Designing a minibinder for an EscE/YscE/SsaE family co-chaperone

Our target is an EscE/YscE/SsaE family type III secretion system needle protein co-chaperone from Chromatiaceae, possibly just one domain of it.

Target sequence: MTEHHQDQDEPWFEIERRLRDDDEGRERDALQQRLEEAARAVKRQMDVGVSPAEFGGLQAIHQGLEAGIDVIQRVWRVHHPRA

Starting binder: MDKETKKKIKKLVKELQAILPIAKKARKNFSPEEKKKFEKLEKKAAKLAAKKDPAAKILIGLAIIEIFVIILDSADKKKKKKQ

Modelled complex:
Amino acid sequence: MTEHHQDQDEPWFEIERRLRDDDEGRERDALQQRLEEAARAVKRQMDVGVSPAEFGGLQAIHQGLEAGIDVIQRVWRVHHPRA
Amino acid sequence: MDKETKKKIKKLVKELQAILPIAKKARKNFSPEEKKKFEKLEKKAAKLAAKKDPAAKILIGLAIIEIFVIILDSADKKKKKKQ
């Protein structure tokens, strides 16, 4: 017996499954909060006073964390299209 | 997927890539289980990067987020004592 059918119903990543099954938005909010805490930690590091080169790197990381929050929300909305 | 959504996703994923250097530095401190997860995610992301599909780009974003969550979970475990 050969089972070569791919996982058509299975998400590529655990986070997508969690967001799909997240009817109330609790997983979305928890993930967003974790990324926001990381973003605040990066901002605090920038505020302490770093070299211009270090500041540019931290600023890029901060923007990346904000982009991650946006991706989480977009994926959640794809699986929960009702307003 | 419409043209503006494709552009937004492409930009978000590029910005999100800025957090990948953090993951590469953190990898040397991962447990064997965390290293396995990281390697699986890297392989999945490499497969997705070979595709031209806009849906694959959002999944790459999720891979980066899931990698970052491994870092956050690892840091949480180190703060807590066993037993």

Every structure and binding outcome here comes from prediction rather than measurement.

Trial 1. We begin with tryptophan in place of Leu59, and compared with the starting binder, predicted affinity falls sharply. Leu59, on the binder's third helix, rests against the target's loop residues Trp12 and Phe13. With tryptophan there, no reliable pose emerges, perhaps because the double ring cannot fit beside those aromatics. The starting binder remains the parent sequence, the one we build on.

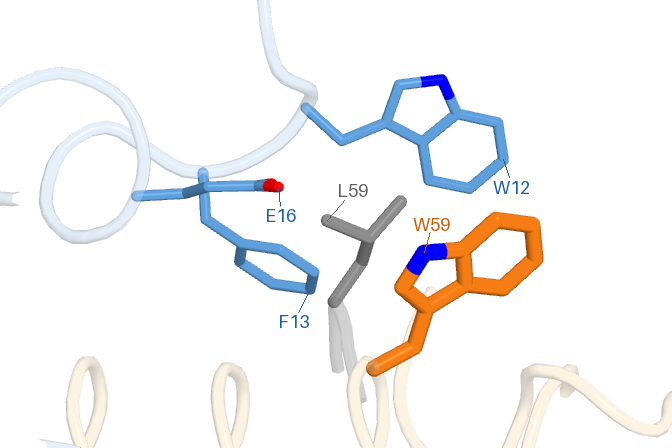
Tryptophan in place of Leu59 near target Trp12, Phe13 and Glu16, with the old side chain gray, the new one orange and target residues blue. These views use one predicted model apiece and draw its polar contacts as dashes; only those that persist from model to model count as bonds in the text.

Trial 2. Judged against the parent sequence, glycine in place of Glu15 gives weaker predicted binding. This first-helix glutamate only grazes target Ala60, Gln63, Gly64 and Ala67, and glycine just brushes Ala60 and Ile61. The binder's Asp2, Glu4 and Thr5 gain polar contacts with target Arg74, but its Leu12 and Leu16 lose packing. Glycine may loosen the helix and let it shift. We keep glutamate.

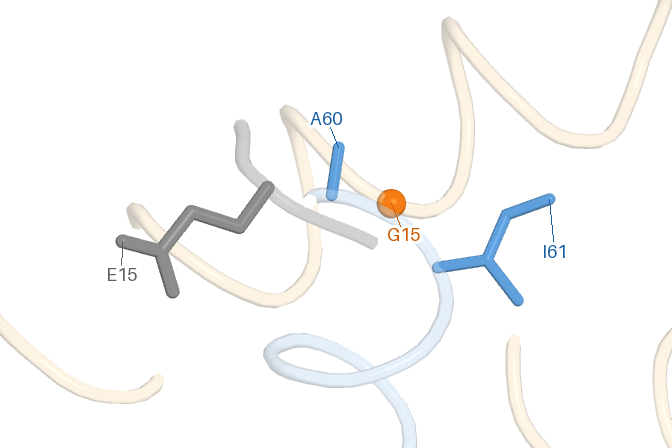
Glycine in place of Glu15 near target Ala60 and Ile61, with the old binder laid onto the new pose.

Trial 3. Next comes leucine in place of Ile58, and predicted binding goes up. On the third helix, isoleucine touches target Val71 and Val75, while leucine touches Arg74 and Val75. Branching farther from the backbone probably helps it reach the greasy stem of that arginine. Leu58 joins the parent sequence.

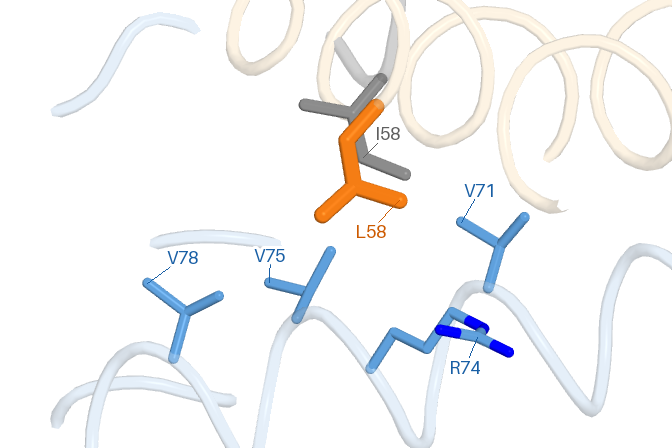
Leucine in place of Ile58, with target Val71, Arg74, Val75 and Val78.

Trial 4. Consider phenylalanine in place of Leu58, which is predicted to worsen binding greatly. Where leucine nestles against target Arg74 and Val75, phenylalanine leaves us without a trustworthy pose. The rigid ring may simply be too bulky, so leucine stays.

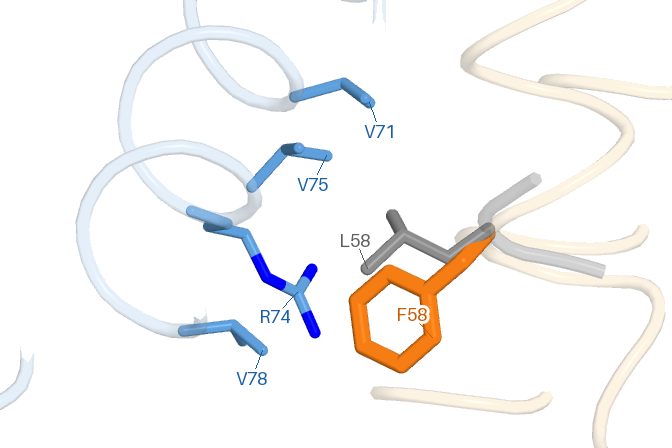
Phenylalanine in place of Leu58, with target Val71, Arg74, Val75 and Val78.

Trial 5. Relative to the parent sequence, the binder carrying isoleucine in place of Glu15 gains predicted affinity. Both side chains lie against target Gln63. Elsewhere, binder Leu72 picks up target Ala38, and binder Glu66 loses its packing against target Glu14. These contacts hardly explain the gain, though an uncharged side chain may suit this largely nonpolar stretch of the target. We carry Ile15 forward.

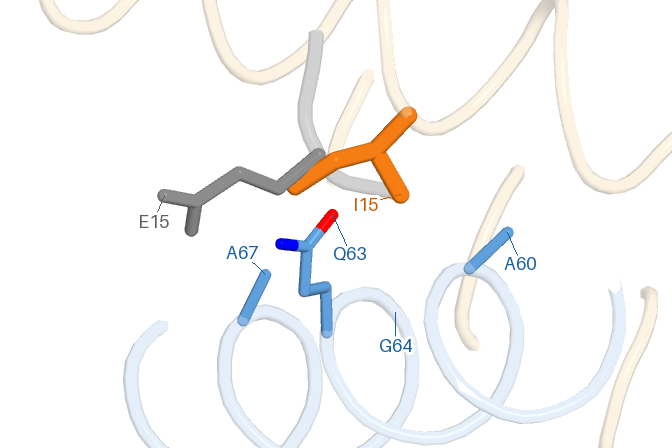
Isoleucine in place of Glu15, with target Ala60, Gln63, Gly64 and Ala67.

Trial 6. Against the parent sequence, glutamine in place of Leu62 improves modelled binding. This third-helix leucine meets target Phe13, Glu16 and Val75. Glutamine keeps them and adds the target's Ile15, which binder Glu66 now also leans on. Binder Ile65 loses that same residue, and a salt bridge from binder Lys37 to target Glu14 disappears. A long side chain with a polar tip plausibly suits this mix of greasy and charged neighbours. We adopt Gln62.

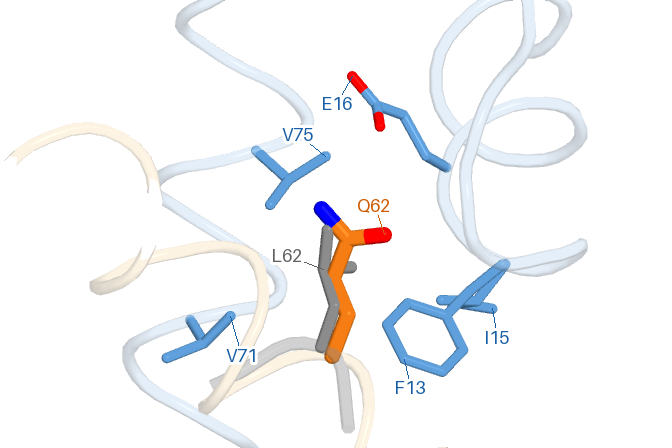
Glutamine in place of Leu62, with target Phe13, Ile15, Glu16, Val71 and Val75.

Trial 7. Now take lysine in place of Glu39: predicted binding stays about where it is. Neither residue at this second-helix position makes lasting contact with the target, which is probably why reversing the charge matters so little. The parent sequence is unchanged.

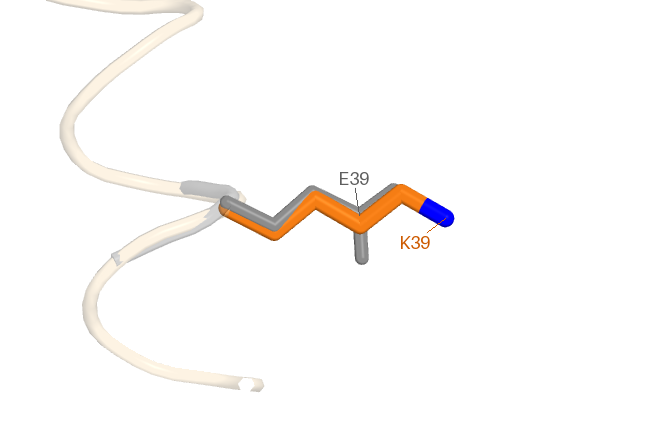
Lysine in place of Glu39, with no target residue close enough to draw.

Trial 8. Consider leucine in place of the binder's Ile15 together with isoleucine in place of Gln62, a pair predicted to weaken binding severely. Position 15 moves from target Gln63 to Ile61 and Gly64. Position 62 keeps target Phe13, Ile15 and Val75 but loses Glu16. The first helix seems to slip: its Thr5 and Lys8 gain contacts, while its Ile19 and Ile22 lose their hold on target Gly57, Ala60 and Ile61. We cannot blame either swap alone, and we keep neither.

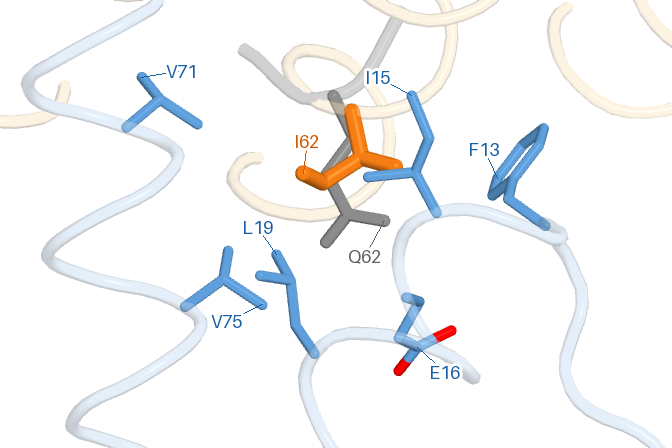
Isoleucine in place of Gln62, with target Phe13, Ile15, Glu16, Leu19, Val71 and Val75.

Trial 9. Compared with the parent sequence, the binder with glycine in place of Leu58 loses predicted affinity. The packing against target Arg74 and Val75 vanishes, leaving a faint touch on Val71. Taken with isoleucine and phenylalanine, this suggests a site that needs filling, and that leucine's size and shape fill well. Leucine stays.

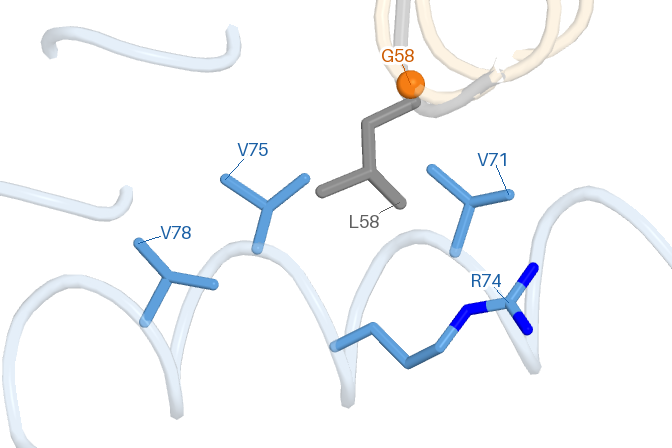
Glycine in place of Leu58, with target Val71, Arg74, Val75 and Val78.

Trial 10. Judged against the parent sequence, asparagine in place of Lys37 makes little difference to predicted binding. By now this second-helix lysine only skims target Glu14, and asparagine has no persistent partner, so there seems little to lose. We retain lysine.

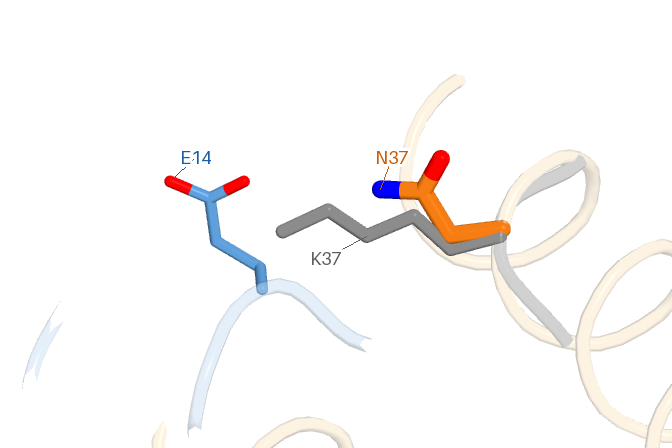
Asparagine in place of Lys37, with target Glu14.

Trial 11. With valine in place of Phe68, computed binding holds roughly steady. The third-helix ring lies against target Ile61, Gly64 and Leu65, and valine keeps the latter two. Binder Leu72 also gives up its packing and backbone hydrogen bond with target Arg34. The contacts do not explain why these losses cost so little, but a smaller hydrophobic residue appears to suffice. The parent sequence keeps phenylalanine.

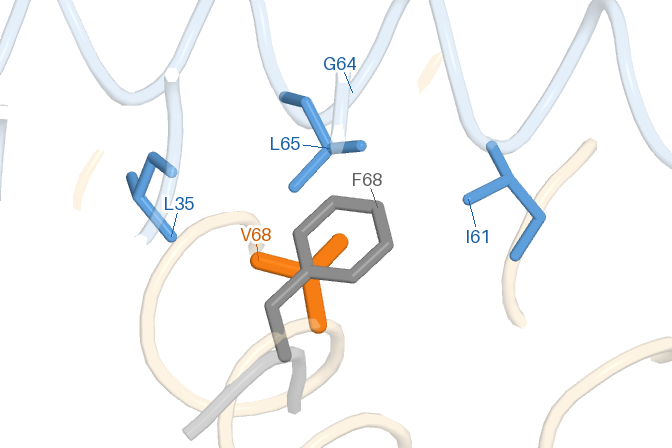
Valine in place of Phe68, with target Leu35, Ile61, Gly64 and Leu65.

Trial 12. Consider tryptophan in place of Lys44, which is expected to make binding much worse. From the second helix, lysine lies along target Trp12 and Phe13 and hydrogen-bonds to the backbone of Trp12. Tryptophan touches both rings but loses that bond. Binder Lys47 also loses Trp12, and Leu48 loses both aromatics. Despite new contacts with target Glu14 and Ile15 elsewhere, the bulky ring seems to pry the loop from its seat. Lysine stays.

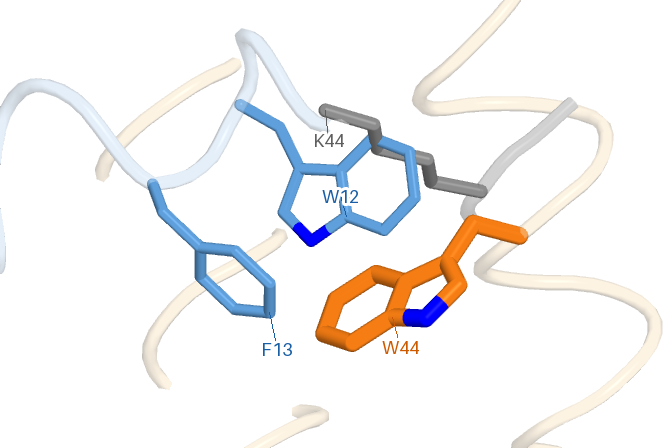
Tryptophan in place of Lys44, with target Trp12 and Phe13.

Trial 13. Beside the parent sequence, the binder carrying arginine in place of Lys37 shows about the same predicted affinity. Arginine keeps the positive charge, yet forms no stable contact where lysine grazes target Glu14. As with asparagine, the position seems to contribute little, and we pass on the swap.

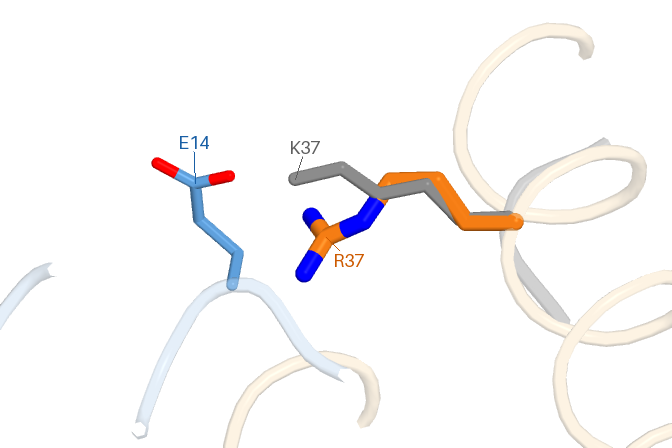
Arginine in place of Lys37, with target Glu14.

Trial 14. Against the parent sequence, lysine in place of Pro32 plus serine in place of Asp53 leaves predicted binding essentially unchanged. Position 32 is in the second helix and position 53 in a loop, and neither engages the target before or after. Binder Leu72 slips off target Ala38, at no evident cost. Neither swap goes forward.

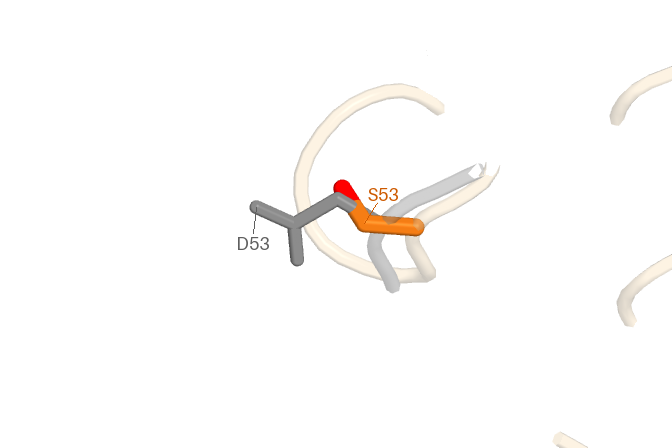
Serine in place of Asp53, with no target residue close enough to draw.

Trial 15. Now asparagine in place of Gln62: predicted binding goes down. Asparagine still touches target Phe13 and Ile15, and even hydrogen-bonds to Glu16, but no longer reaches Val75. Binder Ile19 also loses target Ala60, and binder Leu58 loses target Arg74. Polarity alone appears insufficient, and glutamine's extra carbon may be what lets it span the site. We keep glutamine.

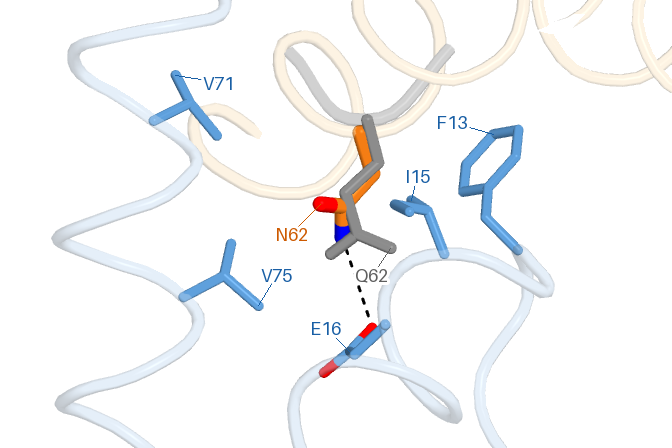
Asparagine in place of Gln62, with target Phe13, Ile15, Glu16, Val71 and Val75.

Trial 16. Consider arginine in place of Lys7 together with methionine in place of Lys51, which improves predicted binding. Position 7, in the first helix, has no regular target partner either way, and loop position 51 gives up a glancing contact with target Trp12. Binder Leu41 and Leu59 lose target Phe13, while Gln62 stops packing against target Glu16 but hydrogen-bonds to it. The contacts offer no clear explanation, and we cannot credit either swap separately. Both are kept.

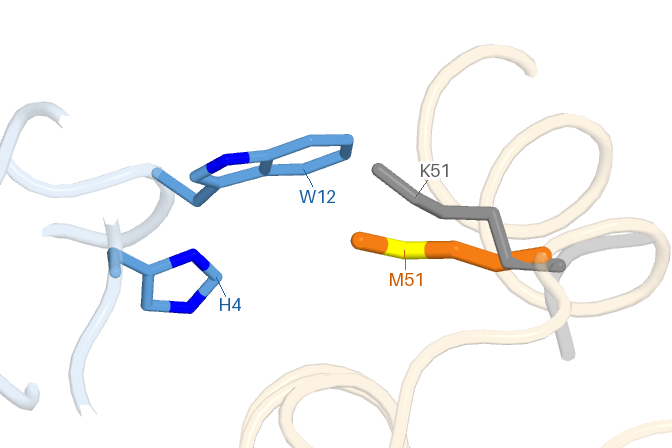
Methionine in place of Lys51, with target His4 and Trp12.

That gives us the best design overall, carrying Arg7, Ile15, Met51, Leu58 and Gln62. It is predicted to bind far better than the starting binder, with a confidently modelled interface.

Final binder: MDKETKRKIKKLVKILQAILPIAKKARKNFSPEEKKKFEKLEKKAAKLAAMKDPAAKLLIGQAIIEIFVIILDSADKKKKKKQ

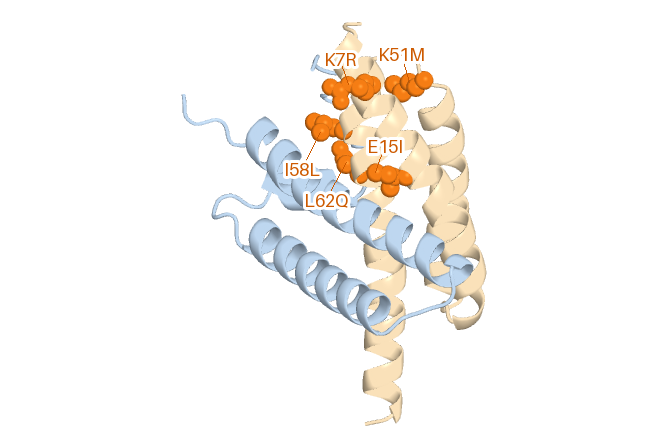
The final complex, with the target pale blue, the binder pale orange and side chains that differ from the start as orange spheres.

So what does this target want? The predictions favor cradling its Trp12 and Phe13 loop with slender side chains: binder Lys44, which also bonds to the loop's backbone, along with Leu48 and Leu59. Against the target's helices, they favor leucine at binder position 58 and isoleucine at 15. At 62 they favor glutamine, long enough to reach target Val75 and polar enough for Glu16.

In the model, binder Ile19, Ile22, Ile65 and Phe68 add hydrophobic packing, Glu66 bonds to the backbone of target Glu14 and Ile15, and Asp73 and Asp76 form salt bridges with target Arg34. Of these, only Phe68 is tested, and valine does about as well. Binder positions 32, 37, 39 and 53 appear tolerant of the swaps tried.

The predictions argue against big aromatic rings at binder positions 44, 58 and 59, glycine at 15 or 58, the shorter asparagine at 62, and the combination of leucine at 15 with isoleucine at 62.